Substitutions in a nanobody against a GFA family protein

The target is a GFA family protein from Pseudomonadota.

Target sequence: MLLKGSCHCRAVRFSVRSHTPVPYLHCYCSICRKTAGGSGSAINILGEAASLKITGKAHVAVYRPRRGLRHFCRKCGSALWISDARWAEWVYPFASALDTPLPVPRERQHILLDSKAPWVRVPSGGGEKRFRGYPREAIIDWHRKRKLLAP

Starting nanobody, numbered sequentially along the chain: QVQLVESGGGLVQAGGSLRLSCAASRRLPDSYAMAWFRQAPGKEREFVAKIALFGGITTYGDSVKGRFTISRDKGKNTVYLQMDSLKPEDTAVYYCAAIRPLYPFRYGEEPDYWGQGTQVTVSS

A model of the two together, with the target as the first chain:
């Protein structure tokens, strides 16, 4: 599935292919919470690094809080994608930067809750799973098991 | 549990070639990548090559680019490391590993499974 995205000011536009487009995985870690600027969590989509095409690359800035690189628009501050040299075959767009409609998840996972801000409410009930840390199920396996892999 | 068994190591003259194999005891999910690492005596373990089981994308360490090729048999639980233009500095124990791509917030590097290793010795 080809995903198209942009920053808010449109100085940066990009496209990336993903076989795992369902935005089911909410991360509450302090890096995501603080760099995304949303309501306490962020969602990243697993994409093929070799398919990443960027317009306006000169406007992409990088922040390296740890080993991963967080790419954002230097003009408007929009979070765009994460990359990690140890996983050079993958790139991780923020779901919030994607303009292409994503499949609506029937179930969600909430991870790294040990780092959640205290004012953030995590949804409860059927279809919501909670993890203090990381789940053992990889993104590809989650999609495959549910027959949600995109060509 | 998955067991990884390396084979194909040995003694070879500089400039020669070897092909390593790594057989997994059962099919690994496509979420895994299969990787080769090496460790020379007194040195830290070094990344050599990786192949993603989903999509087949390959990645190489800088010291082996252009000389080593990782591949797999899609119908088998086996990956290969073709090592060409071997140098004495390639002498090491070579380990096969199975690793999963980490979600972007998890920066751990621990493979889920390691092989026992196979010795490669490159003489002058």
């Amino acid at each position: 599935m080809l995903l198209k995205g942009s920053c808010h000011c449109r100085a940066v536009r990009f496209s990336v292919r993903s076989h795992t487009p369902v935005p089911y995985l909410h991360c509450y870690c302090s890096i995501c919470r603080k760099t995304a600027g949303g309501s306490g969590s962020a969602i990243n989509i697993l994409g093929e690094a070799a398919s990443l095409k960027i317009t306006g690359k000169a406007h992409v800035a990088v922040y390296r809080p740890r080993r991963g690189l967080r790419h954002f628009c230097r003009k408007c501050g929009s979070a765009l994608w994460i990359s990690d040299a140890r996983w050079a075959e993958w790139v991780y767009p923020f779901a919030s930067a994607l303009d292409t409609p994503l499949p609506v998840p029937r179930e969600r996972q909430h991870i790294l809750l040990d780092s959640k801000a205290p004012w953030v409410r995590v949804p409860s009930g059927g279809g919501e799973k909670r993890f203090r840390g990381y789940p053992r199920e990889a993104i590809i396996d989650w999609h495959r098991k549910r027959k949600l892999l995109a060509p | 549990q998955v067991q990884l068994v390396e084979s194909g190591g040995g003694l070879v003259q500089a400039g020669g070639s070897l092909r390593l194999s790594c057989a997994a005891s059962r099919r690994l999910p496509d979420s895994y990548a299969m990787a080769w690492f090496r460790q020379a005596p007194g040195k830290e373990r070094e990344f050599v090559a990786k192949i993603a089981l989903f999509g087949g994308i390959t990645t190489y360490g800088d010291s082996v680019k252009g000389r080593f090729t990782i591949s797999r048999d899609k119908g088998k639980n086996t990956v290969y490391l073709q090592m060409d233009s071997l140098k004495p500095e390639d002498t090491a124990v070579y380990y096969c590993a199975a690793i999963r791509p980490l979600y972007p917030f998890r920066y751990g590097e621990e493979p889920d499974y390691w092989g026992q290793g196979t010795q490669v010795t490159v003489s002058s």

All structures and binding outcomes here are computed predictions, not measurements.

1. S31P+A52V is predicted to underperform the parent sequence, here the starting nanobody, by a wide margin. In the parent, S31 in CDR1 hydrogen-bonds to target D141, while A52 in CDR2 only grazes target E89. The variant has no reliable pose, so its contacts can't be read. Proline removes the hydroxyl and constrains the backbone, and valine adds branched bulk, so either could be responsible.

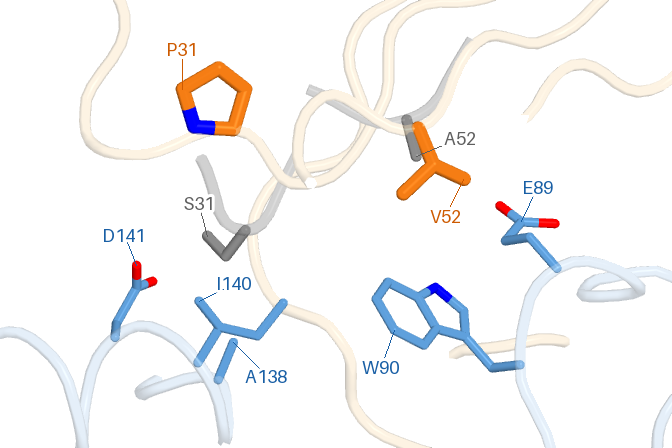
S31P+A52V laid onto the parent's pose near target E89 and D141, with old side chains in gray, new ones in orange and target residues in blue. Dashes in these pictures mark polar contacts in a single prediction; some don't hold up in repeat predictions, and the text doesn't count them.

2. Grafting S31V+Y103H+F105W onto the parent sequence greatly loosens its predicted grip, and no dependable pose emerges. Besides removing the hydroxyl at 31, it alters two CDR3 aromatics: Y103 lies against target L25, I111 and I139, and F105 against target C27, C32, N44 and I82. Histidine is smaller and more polar than its greasy surroundings might prefer, and tryptophan may be too large, but the effects can't be separated.

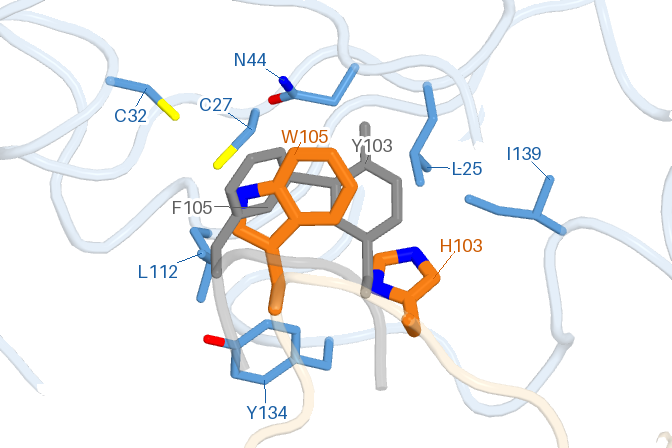
F105W and Y103H, with target L25, C27, C32, N44, Y134 and I139.

3. P101F, in CDR3, comes out positive for computed binding against the parent sequence. Proline touches only target W87, whereas phenylalanine reaches target L46, W87, W90 and Y92. The likely explanation is that a large ring fills a hydrophobic, mostly aromatic patch that proline leaves underused. Elsewhere, binder F54 picks up target L149, binder L102 picks up target A138, and binder R100 no longer sits close to the like charge of target R136. This variant becomes the parent.

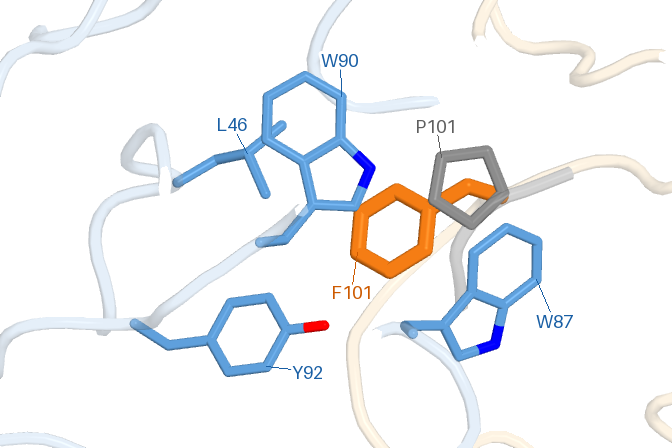
P101F among target L46, W87, W90 and Y92.

4. The I57K+P104G+F105G variant is expected to bind far more weakly than the parent sequence, and it can't be placed with confidence. In the current parent, I57 in CDR2 rests on target E48, E89 and W90, P104 on target Y92, and F105 on target G68, I82 and Y92. Lysine might seem a good match for those glutamates, but two adjacent glycines strip away packing surface and probably make CDR3 floppy, which could mask any benefit.

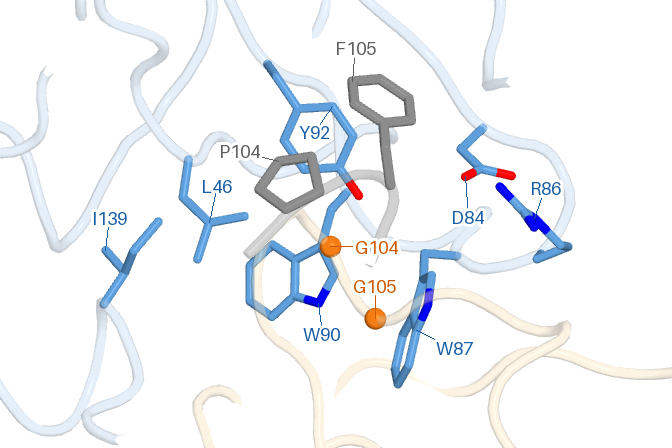
F105G and P104G laid onto the parent's pose, with target L46, D84, R86, W87, W90, Y92 and I139.

5. With P29Y+K50D+F101L, modelled binding is much weaker than the parent sequence's, again without a trustworthy pose. P29 in CDR1 only brushes target D141. K50 in CDR2 forms a salt bridge with target E89 and a hydrogen bond to the backbone of target R86, so aspartate would put a negative charge where a positive one fits. Leucine at 101 gives up the ring that meets the target's aromatic patch. This variant alone can't apportion the damage.

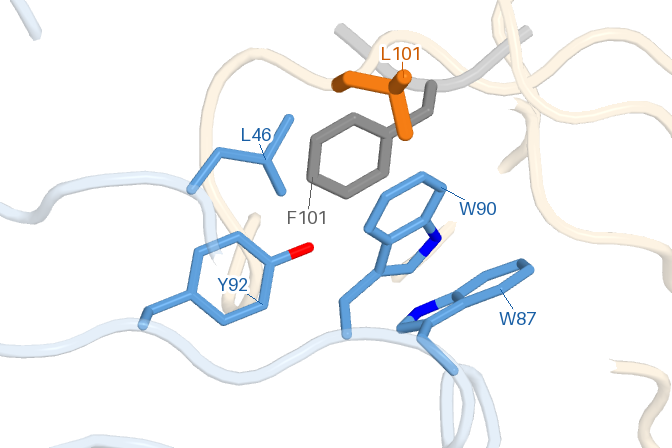
F101L beside target L46, W87, W90 and Y92.

6. A52K+I99N+Y103V falls far short of the parent sequence in the prediction and yields no convincing pose. A52 has no stable target contact, I99 in CDR3 leans on target W87, and Y103 now spans target L25, C27, I111, Y134 and I139. Asparagine puts a polar group at a hydrophobic contact, valine probably can't cover tyrosine's footprint, and lysine may lack room. Any of these could contribute.

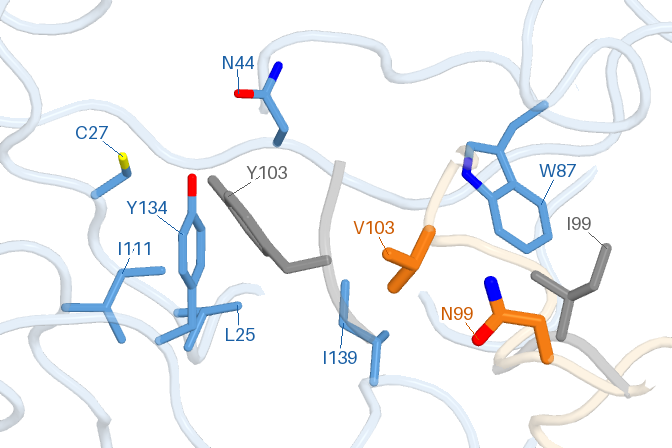
Y103V and I99N laid onto the parent's pose, with target L25, C27, W87, I111, Y134 and I139.

7. Putting P29Y alone into the parent sequence sharply weakens its predicted hold and leaves the pose uncertain. Proline's marginal contact with target D141 doesn't explain so large a loss, though a bulky ring might crowd this spot or reshape CDR1. Since P29Y is enough by itself, variant 5 is no evidence against K50D or F101L individually.

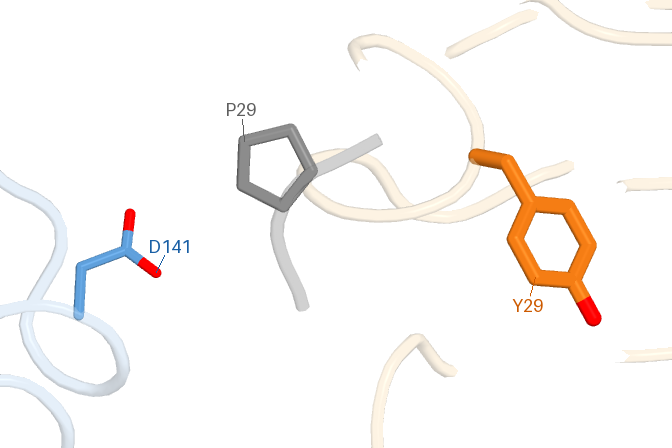
P29Y laid onto the parent's pose next to target D141.

8. For D30N, in CDR1, the computed effect on binding is negative relative to the parent sequence. Aspartate lies against target R144 and forms a salt bridge with it, while asparagine keeps no lasting target contact. The two side chains are almost the same size, so the charge is probably what matters.

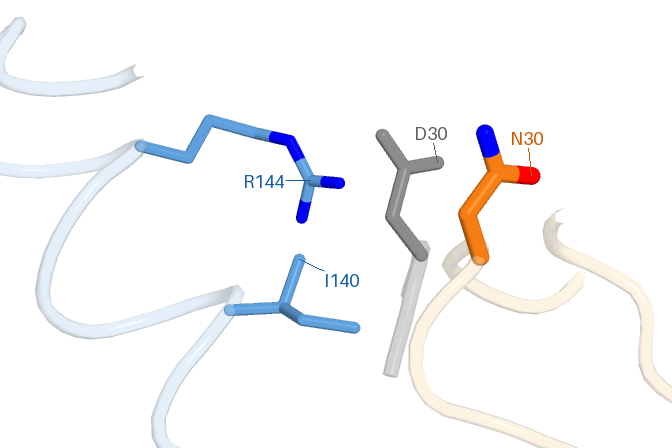
D30N near target I140 and R144.

9. So how does D30S+Y103W+F105Y compare with the parent sequence? It is predicted to bind more weakly. Serine still hydrogen-bonds to target R144 but can't form the salt bridge. Tryptophan at 103 keeps target L25 and I139 and adds N44, while losing C27, I111 and Y134. Tyrosine at 105 keeps target I82 and the backbone hydrogen bond to target Y134, but loses G68 and Y92. The missing charge fits variant 8, although the aromatic swaps may also cost something.

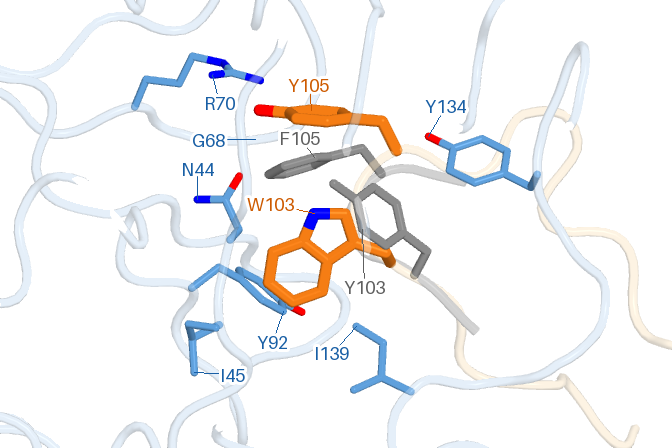
Y103W and F105Y, with target N44, G68, Y92, Y134 and I139.

10. The nanobody carrying I57E+R106A is expected to bind less strongly than the parent sequence. Isoleucine at 57 touches target E48, E89 and W90, and glutamate keeps only E89. In CDR3, alanine at 106 still contacts target Y134, as arginine does. Losing W90 and placing an acid beside two target acids makes I57E the likelier cause, but it isn't tested alone.

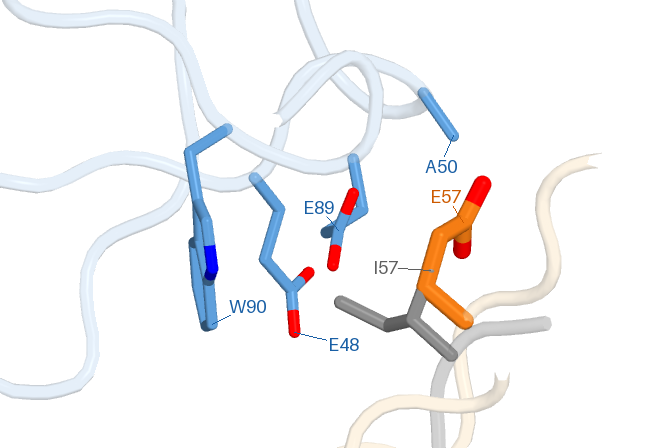
I57E near target E48, E89 and W90.

11. F105Y alone roughly matches the parent sequence in predicted binding, and phenylalanine stays. The ring trades target G68 and Y92 for C27, C32 and N44, keeping I82. A hydrogen bond to target N44 appears as the backbone one to target Y134 disappears, and binder Y103 gains target P135. These exchanges seem to cancel. That points to the other substitutions in variant 9, though the tyrosine sits differently there.

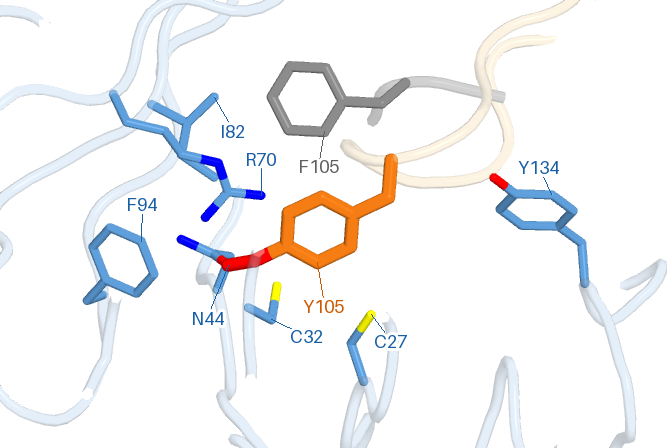
F105Y among target C27, C32, N44, I82 and Y134.

12. Introducing F101G into the parent sequence loosens its modelled grip. Phenylalanine's packing against target L46, W87, W90 and Y92 shrinks to a faint touch on W87 and A138. Binder L102 loses target A138 and binder R100 is again near target R136, and new packing between binder F105 and target Y134 doesn't compensate. With both proline and glycine trailing phenylalanine, filling this patch looks important.

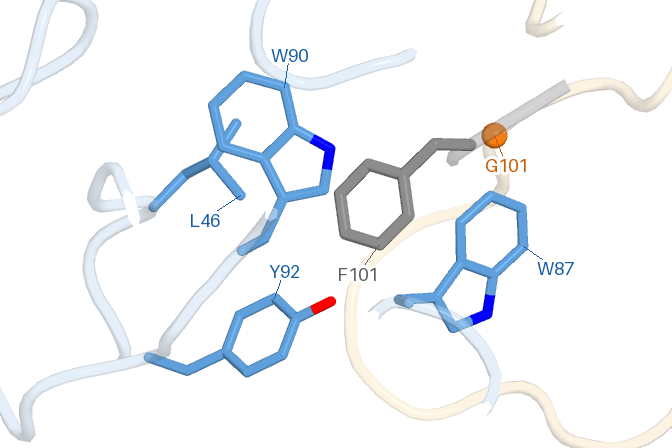
F101G, with target L46, W87, W90 and Y92.

13. G55L+R100Q+R106Y is strongly positive for computed binding compared with the parent sequence. Glycine at 55 in CDR2 has no consistent contact, whereas leucine reaches target H19, E48 and W90. At 100 in CDR3, glutamine gives up arginine's salt bridge with target D141 and hydrogen bond to the backbone of target R136, and only skims target W87, A138 and D141. Tyrosine at 106 keeps the contact with target Y134. Binder A33, F54 and Y103 gain target W87, W90 and P135 respectively, while binder D30 stops packing against target R144. The added hydrophobic contact could explain the gain, but no substitution is isolated. All three carry forward.

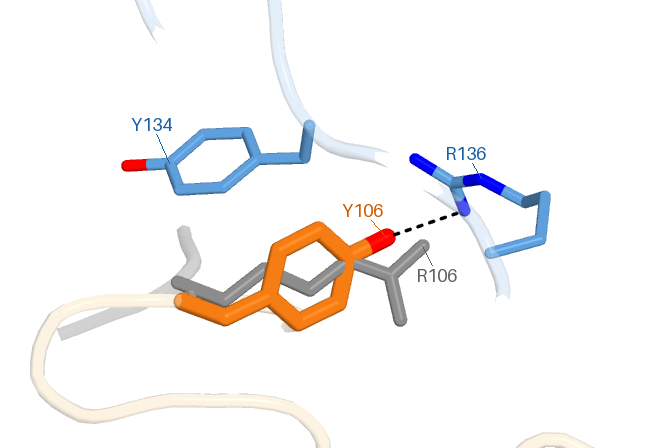
R106Y beside target Y134 and R136.

14. The P29S+E109D variant is predicted to bind tighter than the updated parent sequence. Serine at 29 turns proline's glancing contact with target D141 into a hydrogen bond. In CDR3, the shorter aspartate at 109 loses glutamate's salt bridge with target R67 and only brushes target R86. Binder P104 also gains target N44. The new hydrogen bond is a plausible source of the gain, though the pair isn't separated, and serine's acceptance suggests that tyrosine's bulk was the trouble in variant 7. Both substitutions are kept.

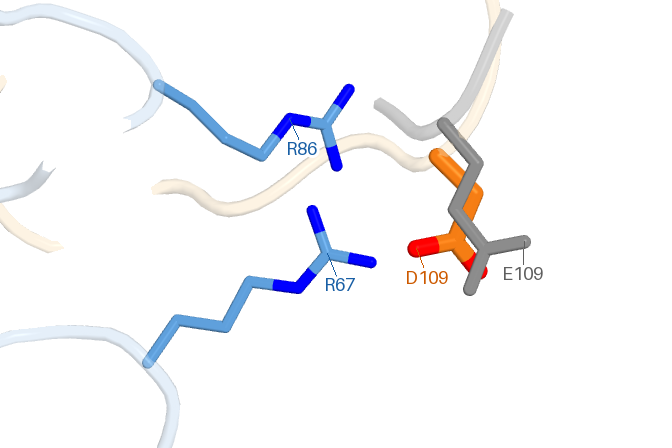
E109D near target R67 and R86.

15. With F54I, in CDR2, expected binding is much weaker than that of the parent sequence. Phenylalanine bridges target H19, W90, I140 and L149, while isoleucine retains only W90 and I140. Packing is also lost between binder K50, P104 and F105 and target W87, N44 and C27 respectively. Hydrophobicity alone is apparently not enough here, and the ring's reach may help seat the other loops.

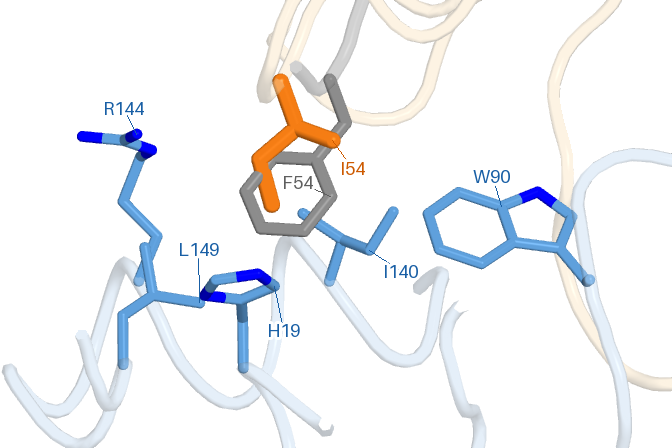
F54I among target H19, W90, I140 and L149.

The best design overall is variant 14, which carries P29S+G55L+R100Q+P101F+R106Y+E109D. It has a confidently modelled interface and is predicted to bind far better than the starting nanobody.

Its sequence: QVQLVESGGGLVQAGGSLRLSCAASRRLSDSYAMAWFRQAPGKEREFVAKIALFLGITTYGDSVKGRFTISRDKGKNTVYLQMDSLKPEDTAVYYCAAIQFLYPFYYGDEPDYWGQGTQVTVSS

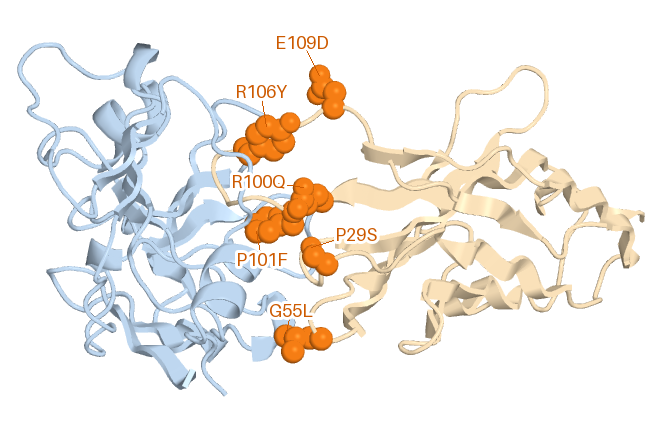
The whole final complex, with the target in pale blue, the binder in pale orange and the side chains that differ from the start as orange spheres.

Against this target, the predictions favor a hydrophobic core built around aromatic rings. The clearest cases are binder F101, against target L46, W87, W90 and Y92, and binder F54, against target H19, W90, I140 and L149. Binder L55, I57 and I99 extend that packing around the target's two tryptophans. Binder Y103 covers target L25, I111, Y134, P135 and I139, with P104 beside it, and position 105 takes phenylalanine or tyrosine near target C27, C32 and N44. Support for 55, 57, 99, 103 and 104 comes only from contacts and combined substitutions.

Around that core, the predictions favor an acid at binder position 30 for target R144. The best design also has serines at 29 and 31 hydrogen-bonding to target D141, and K50 paired with target E89, though none is tested in isolation. Not every salt bridge is needed, since those from binder 100 and 109 disappear in variants that improve. The clearest things to avoid are tyrosine at 29, losing the charge at 30, and replacing the rings at 54 or 101 with smaller side chains. An acid at 57, glycines at 104 and 105, and losing the hydroxyl at 31 are also suspect, on weaker evidence.